Interviewer: How does a nanobody hold a site where small nonpolar side chains on helices lie beside loops full of charged and polar groups? The target is a bacterial Transposase IS116/IS110/IS902 C-terminal domain-containing protein.

Target sequence: MKLLKSEDLTPIYVPEPEDEAVRDLSRAREAAMKDLKEAKYQLKALLLRNNIRYEGTANWSKKHLRWLTELILPYPAQQIVLQEQLQTIEERIRRLERLDNELTHHVHQWRYYPVVKAVQAMRGVRLLVAVGVVAELGDLHRFDHPSKLMAYLGLVPSEHSSGGKRHLGAITKCGNGRARRLLIEGAHSYRYRANISTDIQLRQEGLPKDIVDIAWKAQLRLCKRYQRMNKQGKHYNLIITAIAREMAAYIWAIA

Starting nanobody: QVQLVESGGGLVQAGGSLRLSCAASRRNLALFVIAWFRQAPGKEREFVAKINNYDGSTTYGDSVKGRFTISRDKGKNTVYLQMDSLKPEDTAVYYCAAGYNSYYAEKESKYNYWGQGTQVTVSS

Modelled complex:
């Protein structure tokens, strides 16, 4: 594969040690959530094999957890496994809470906190997504046009992909890929009608009006785009990628 | 990229006034802290004043407090430094800087973008 010339590469971003530390903490929090989900899956598999089902309405509530601790399985070996899996889940919950607290505290001291706060005005961009995207991408002003950011992230509809790769891979595969996944995760939320939920209202408190206006324009355009492409029969993953691409443009505009 | 251009420097008598301007190329600086620094010959760069476009707050260096006023236009792309009651020790090259850091923003290392500077000379 022949490398392309570097004329279209973004200027080098040199992170400060503090930027890398926030990125490490953001990645650690993401890993802790994945571990918790796996622990919960393993418990559900055990219960499924034994035809045990929680009949309450709120999974992982205090009531659900109490019910789990009171379960008696038919064999002592199964009871040991149940107890170990419950302890693992409890430990993972406490670890996630500690990491959430630390992330929130350190983000407030971080030089990019104003950007993190502002991009949360957008639907699908809560704290974890906001911190992750900013920590992986750094100074968004290094992109002189939003199309450069979208190209950097590789968010291209597959139906319009040009032949051959022209990307040099000038960034770490981990950082670019993680930021792309976070945007795609948020993009799913645009399949619903444009609306300012209570959660979004809280995230927008104290933000300048022009930032809030950009986030609203994003909802109007992206929600309509989802509806239009869905009616045209486009494949779901293509639609979500297109929405994530434009989310990146709006995040750039806010920053 | 953000380009900053200072203007308004010049020669002025002690006790006089001067107004510096910092124009920015990027239209939306709502999230930026804009600061003025100065450097006299043979001395290290000194923080003068900052304005946080995010919340409108201002901070001044001790040597200029009460004499200098930092402000912005409604478009947020131009920041002004009104310098009153000027002294010979205010003679320096004045630099405009922009960055995101709303904390610890009195250190020059916290600013990502810099202008080329404008000379202010205060004569006795």
């Amino acid at each position: 594969m022949k490398l392309l010339k570097s004329e279209d590469l973004t200027p080098i971003y040199v992170p400060e040690p503090e930027d890398e530390a926030v990125r490490d903490l953001s990645r650690a929090r993401e890993a802790a959530m994945k571990d918790l989900k796996e622990a919960k899956y393993q418990l559900k598999a055990l219960l499924l094999r034994n035809n045990i089902r929680y009949e309450g309405t709120a999974n992982w509530s205090k009531k659900h957890l109490r019910w789990l601790t009171e379960l008696i399985l038919p064999y002592p070996a199964q009871q040991i496994v149940l107890q170990e899996q419950l302890q693992t889940i409890e430990e993972r919950i406490r670890r996630l809470e500690r990491l959430d607290n630390e992330l929130t505290h350190h983000v407030h001291q971080w030089r990019y906190y104003p950007v993190v706060k502002a991009v949360q005005a957008m639907r699908g961009v809560r704290l974890l997504v906001a911190v992750g995207v900013v920590a992986e991408l750094g100074d968004l002003h290094r992109f002189d046009h939003p199309s450069k950011l979208m190209a950097y992230l590789g968010l291209v509809p597959s139906e319009h992909s040009s032949g051959g790769k022209r990307h040099l891979g000038a960034i770490t595969k981990c950082g670019n890929g993680r930021a792309r996944r976070l945007l795609i995760e948020g993009a799913h939320s645009y399949r619903y009608r444009a609306n300012i939920s209570t959660d979004i209202q809280l995230r927008q408190e104290g933000l300048p009006k022009d930032i809030v206006d950009i986030a609203w324009k994003a909802q109007l355009r992206l929600c309509k785009r989802y509806q239009r492409m869905n009616k045209q029969g486009k494949h779901y993953n293509l639609i979500i990628t297109a929405i994530a691409r434009e989310m990146a443009a709006y995040i750039w505009a806010i920053a | 990229q953000v380009q900053l251009v200072e203007s308004g420097g010049g020669l002025v008598q002690a006790g006089g006034s001067l107004r510096l301007s910092c124009a920015a190329s990027r239209r939306n600086l709502a999230l930026f802290v804009i600061a003025w620094f100065r450097q006299a010959p043979g001395k290290e760069r000194e923080f003068v004043a900052k304005i946080n476009n995010y919340d409108g707050s201002t901070t001044y260096g001790d040597s200029v407090k009460g004499r200098f006023t930092i402000s912005r236009d409604k478009g947020k792309n131009t920041v002004y430094l009104q310098m009153d009651s000027l002294k010979p020790e205010d003679t320096a090259v004045y630099y405009c800087a922009a960055g995101y850091n709303s904390y610890y923003a009195e250190k020059e290392s916290k600013y990502n973008y810099w202008g080329q500077g404008t000379q202010v000379t205060v004569s006795s």

Designer: It has to cover the nonpolar surface while leaving the polar groups with partners. Every structure and binding outcome here comes from computation, not measurement. Numbering runs sequentially along each chain, with no antibody scheme. At the start, the binder's CDR1 loop meets target Val115, Ala118, His141 and Ala255, while CDR3 reaches target Arg111, Tyr112, Val115, Asp139 and His141.

Interviewer: The first round edits the binder's CDR3. In the model, does Asn112→Val tighten or loosen the complex?

Designer: It loosens the modelled complex, so the starting design stays. Asn112 only grazes target Arg111 and Asp139. The valine variant has no reliable placement, so contacts cannot explain the loss.

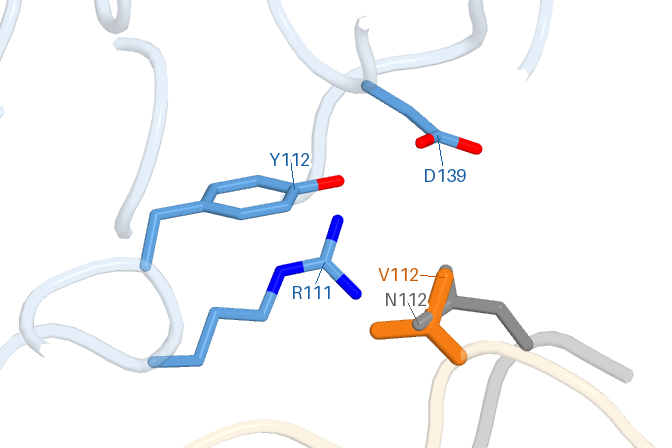
Asn112→Val near target Arg111, Tyr112 and Asp139, with the old side chain gray, the new one orange and target residues blue. The close-ups each come from a single predicted structure, whose polar contacts are dashed; the text follows the consensus of the predictions, so the two can differ.

Interviewer: Does Phe32→Gln, in CDR1, give better predicted affinity?

Designer: Yes, far better, and it becomes the current lead. Phe32 lies against target His141, whereas Gln32 rests on target Pro114 in a shifted pose. Binder Leu31 leaves target Val115, Ala118 and Ala255, but binder Leu29 reaches Ile211 and Ile254, and binder Asn28 meets His141. Replacing the bulky ring may let the loop settle with its leucine against those nonpolar isoleucines.

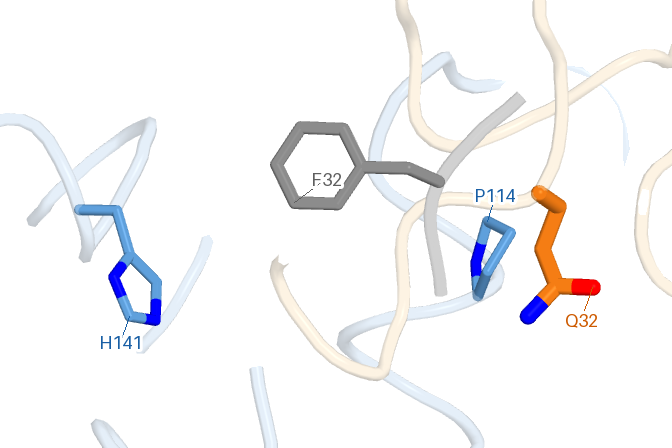
Phe32→Gln with target Pro114 and His141.

Interviewer: Would Ala30→Val + Ser57→Thr + Ser102→Thr strengthen the predicted grip?

Designer: No, it weakens it. In CDR1, Ala30 touches target Val115 and Ala255 and forms a backbone hydrogen bond with the latter. Val30 keeps only the touch on Ala255. Binder Leu29 gains target Pro208 but loses Ile254 and its own backbone bond to Ala255. Positions 57 in CDR2 and 102 in CDR3 make no lasting contact either way. That points toward the valine, without isolating it.

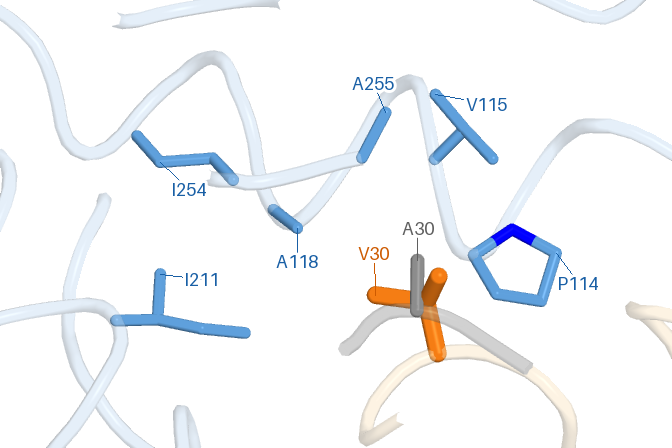
Ala30→Val among target Val115, Ile254 and Ala255.

Interviewer: What does Tyr113→Asp, in CDR3, do to the modelled complex?

Designer: It loosens it greatly. Binder Tyr113 hydrogen-bonds to target Asp139, while the aspartate finds no steady partner. The pose shifts: binder Arg27 and Asn28 form new hydrogen bonds, but Leu29 leaves target Ile211 and Ile254. A short, negative side chain is probably a poor substitute for a donor facing another carboxylate.

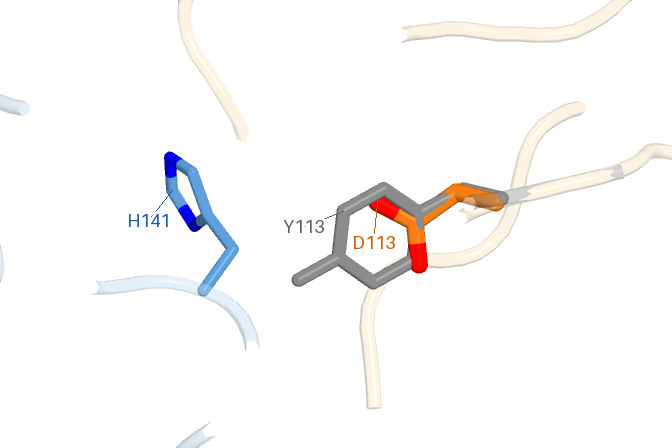
Tyr113→Asp with target His141, the old binder laid onto the new pose.

Interviewer: Does Leu29→Tyr + Ala30→Val improve on the current lead's predicted affinity?

Designer: No, it is far poorer. Leu29 contacts target Asp210, Ile211 and Ile254, and both original residues make backbone bonds to target Ala255. Enlarging two neighbours together might disturb that arrangement, but the model finds no convincing pose to show it.

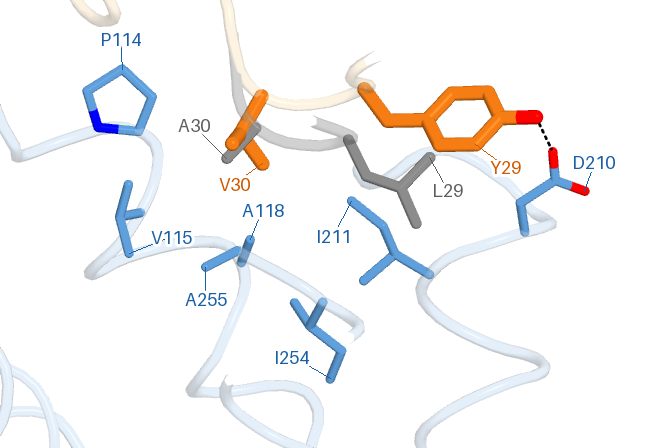
Leu29→Tyr + Ala30→Val near target Val115, Ile211, Ile254 and Ala255.

Interviewer: Would Lys110→Gln, in CDR3, make the computed grip stronger?

Designer: No, weaker. Lys110 forms a salt bridge with target Glu18, hydrogen-bonds to the Gln109 backbone and leans on Arg111. Glutamine keeps only a hydrogen bond to Glu18, and binder Asn101 loses its bond to the target's His108 backbone. The lysine's charge and reach both seem useful here.

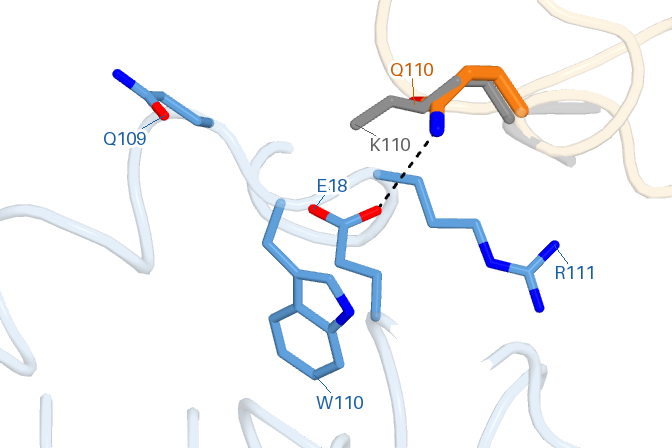
Lys110→Gln with target Glu18, Gln109 and Arg111.

Interviewer: In the model, does Ala30→Val + Asn112→Val tighten or loosen the complex?

Designer: It tightens it, and both edits enter the current lead. Asn112, which by now hydrogen-bonds to target Tyr112 and Asp139, gives way to a valine nestled against those two and Arg111. Binder Tyr111 gains a backbone bond to target Arg111, and binder Tyr113 closes on Asp139. Val30 again keeps Ala255 but loses Val115 and the backbone bond. Closer CDR3 packing may outweigh those losses. Each edit has appeared in a poorer design, so context evidently matters, and neither earns the credit alone.

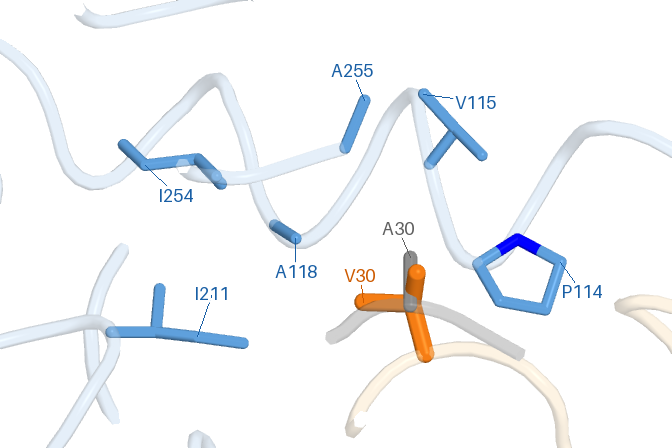
Ala30→Val beside target Pro114, Val115 and Ala255.

Interviewer: Does Tyr103→Lys + Tyr113→Asp, both in CDR3, raise predicted affinity?

Designer: No, it falls sharply, and the binder cannot be placed with confidence. The edits remove one ring from target Gln109 and another from Asp139. The result fits the earlier loss with Asp113, although the lysine may contribute too.

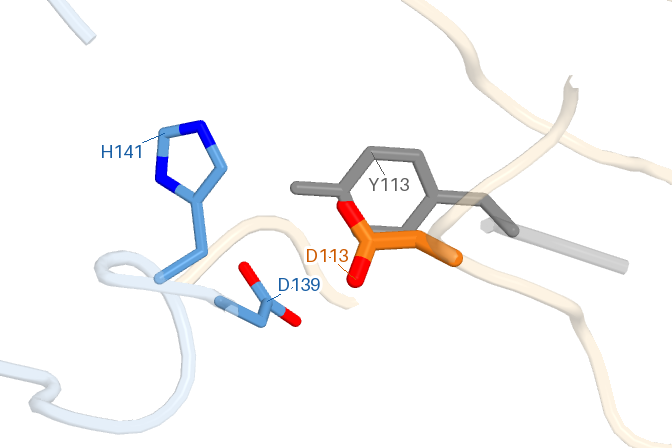
Tyr113→Asp near target Asp139 and His141.

Interviewer: Would Arg26→His + Tyr100→Asn strengthen the modelled grip?

Designer: No, it weakens it severely, leaving no dependable pose. Arg26 in CDR1 merely brushes target His141. Tyr100 in CDR3 spreads over target Tyr112, Pro114 and Val115 and hydrogen-bonds to Asp139. Asparagine is probably too short to do both jobs, making it the likelier cause.

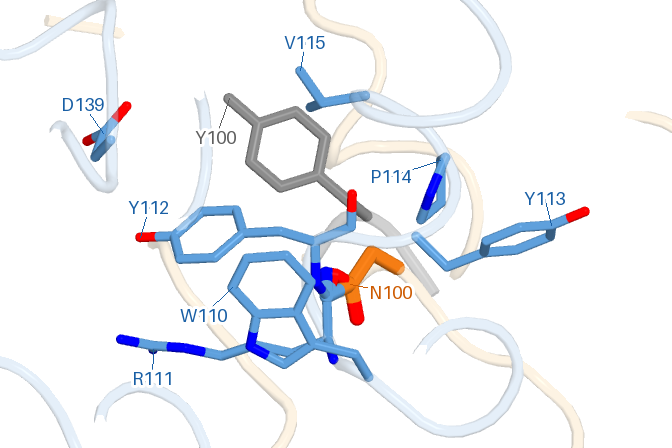
Tyr100→Asn among target Tyr112, Pro114, Val115 and Asp139.

Interviewer: Is the computed complex tighter or looser with Gln32→Tyr + Ser109→Asn?

Designer: Much looser, with no trustworthy placement. Gln32 sits on target Pro114, while Ser109 in CDR3 fits against target Glu16 and bonds through its backbone to Arg111. Tyrosine restores an aromatic ring where losing one helped, which may explain the result, though asparagine could also crowd Glu16.

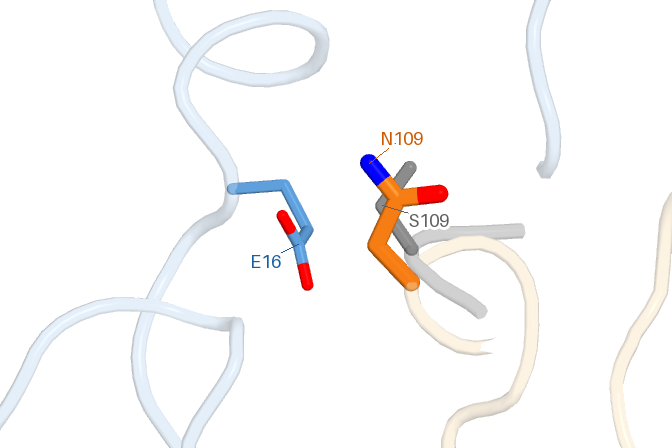
Ser109→Asn beside target Glu16.

Interviewer: Does Asn28→Ser + Val30→Ala + Val112→Asp give better predicted affinity?

Designer: No, far poorer, and the pose is unresolved. Asn28 in CDR1 hardly reaches target Ala255, while Val30 rests against it. Asp112 would put a negative charge where valine adjoins target Asp139. Repulsion is plausible, but the edits cannot be separated.

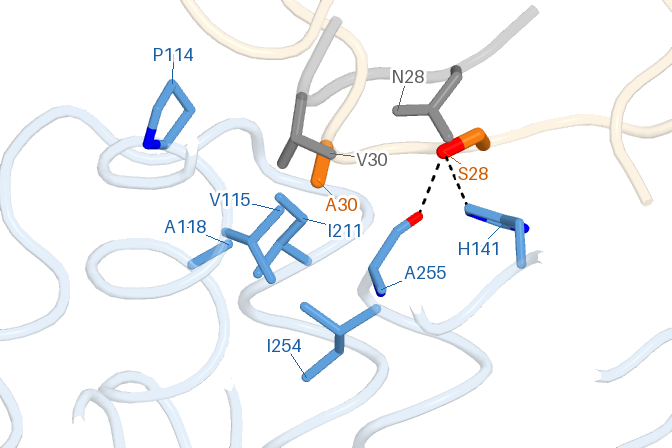
Val30→Ala and Asn28→Ser near target Val115, His141 and Ala255.

Interviewer: Would Leu29→Pro + Val30→Ala + Val112→Gln firm up the predicted grip?

Designer: No, it becomes much weaker, with no credible pose. Leu29 lies along target Pro208, Asp210 and Ile211, and proline both shortens its reach and constrains the backbone. Both valines also go from their contact sites, so any of these changes could matter.

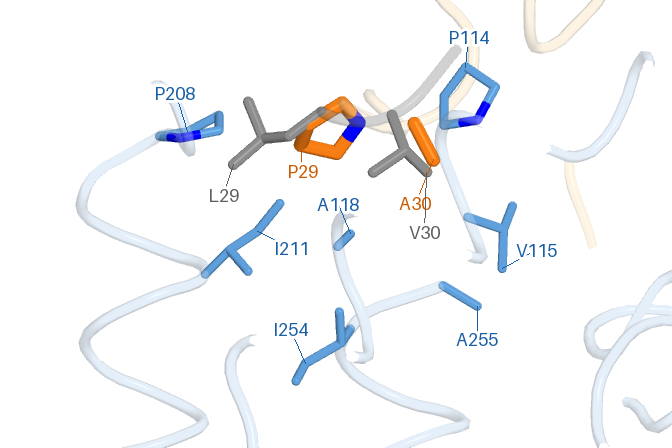
Val30→Ala and Leu29→Pro near target Pro208, Ile211 and Ala255, the variant laid onto the earlier design's pose.

Interviewer: In the model, does Asn28→Ser + Tyr100→Ala tighten or loosen the complex?

Designer: It loosens it greatly. Ser28 gains a hydrogen bond to target His141, but Ala100 retains only Pro114, giving up Tyr112, Val115 and the bond to Asp139. Binder Leu29 moves from target Pro208 and Asp210 to Val115 and Ala255, and Val30 from Ala255 to target Tyr112. CDR1 appears to slide toward the vacated space without making up for the ring.

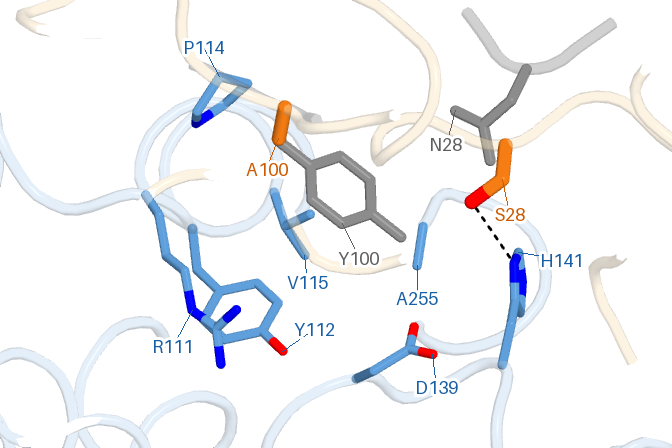
Tyr100→Ala and Asn28→Ser with target Tyr112, Pro114, Val115, Asp139 and His141.

Interviewer: Does Asn28→Ser + Leu29→Tyr + Tyr103→Thr give better predicted affinity than the current lead?

Designer: Yes, better, and all three are kept. Tyr29 holds target Pro208 and Ile211 and trades Asp210 for Leu207, a nonpolar surface that should suit a ring. Ser28, like the asparagine, only skims target Ala255. Thr103 nearly lets go of target Gln109, but binder Tyr104 takes over, and binder Arg26 settles against His141. CDR3 gives up some packing on target Arg111 and Asp139. Tyr29 with Val30 fared badly earlier, so the ring's value probably depends on the other changes, and no edit is isolated.

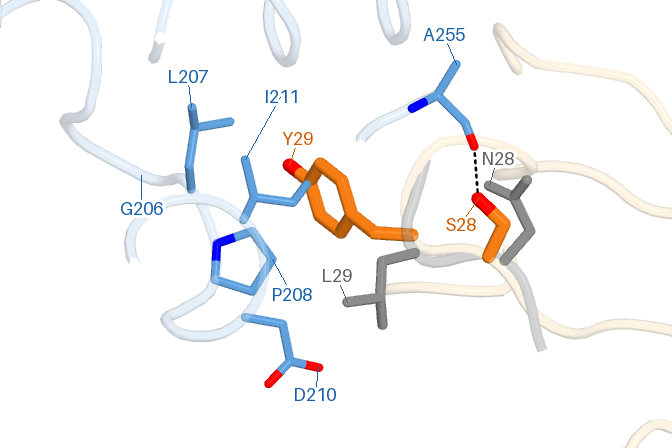
Leu29→Tyr and Asn28→Ser with target Leu207, Pro208, Ile211 and Ala255.

Interviewer: Which design comes out best overall?

Designer: That last one, carrying Asn28→Ser + Leu29→Tyr + Ala30→Val + Phe32→Gln + Tyr103→Thr + Asn112→Val. Its predicted binding is far better than the starting design's, and its interface is modelled with confidence.

Final sequence: QVQLVESGGGLVQAGGSLRLSCAASRRSYVLQVIAWFRQAPGKEREFVAKINNYDGSTTYGDSVKGRFTISRDKGKNTVYLQMDSLKPEDTAVYYCAAGYNSTYAEKESKYVYWGQGTQVTVSS

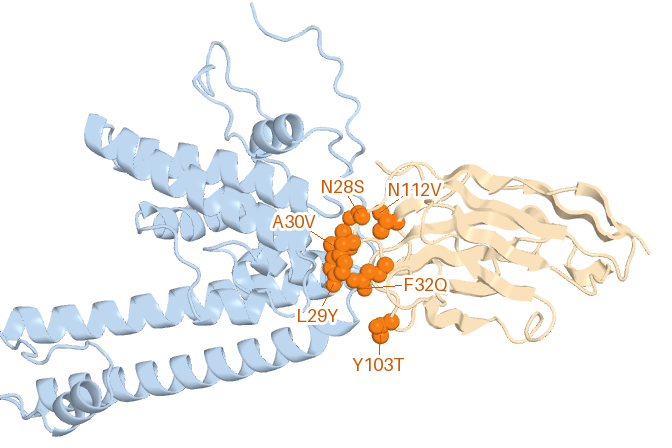
The whole final complex, with the target pale blue, the binder pale orange and side chains that differ from the start as orange spheres.

Interviewer: So what does this target want from a binder?

Designer: In CDR3, the predictions favor tyrosine at binder position 100, covering target Tyr112, Pro114 and Val115 while bonding to Asp139. They favor another tyrosine at 113 bonding to that aspartate, and lysine at 110 paired with target Glu18. Binder Asn101 and the backbones of Ser109 and Tyr111 add hydrogen bonds along the target's stretch from His108 to Arg111.

In CDR1, they favor glutamine at 32 beside target Pro114, and leucine or, in the right setting, tyrosine at 29 against the surface around target Pro208 and Ile211. Valines at binder positions 30 and 112 are favored together, in the pose that Gln32 brings.

They argue against acidic side chains near target Asp139, a small residue at binder position 100, an aromatic ring at 32 and removing the charge at 110. Several of these lessons rest on combined edits, so each substitution needs judging alongside its neighbours.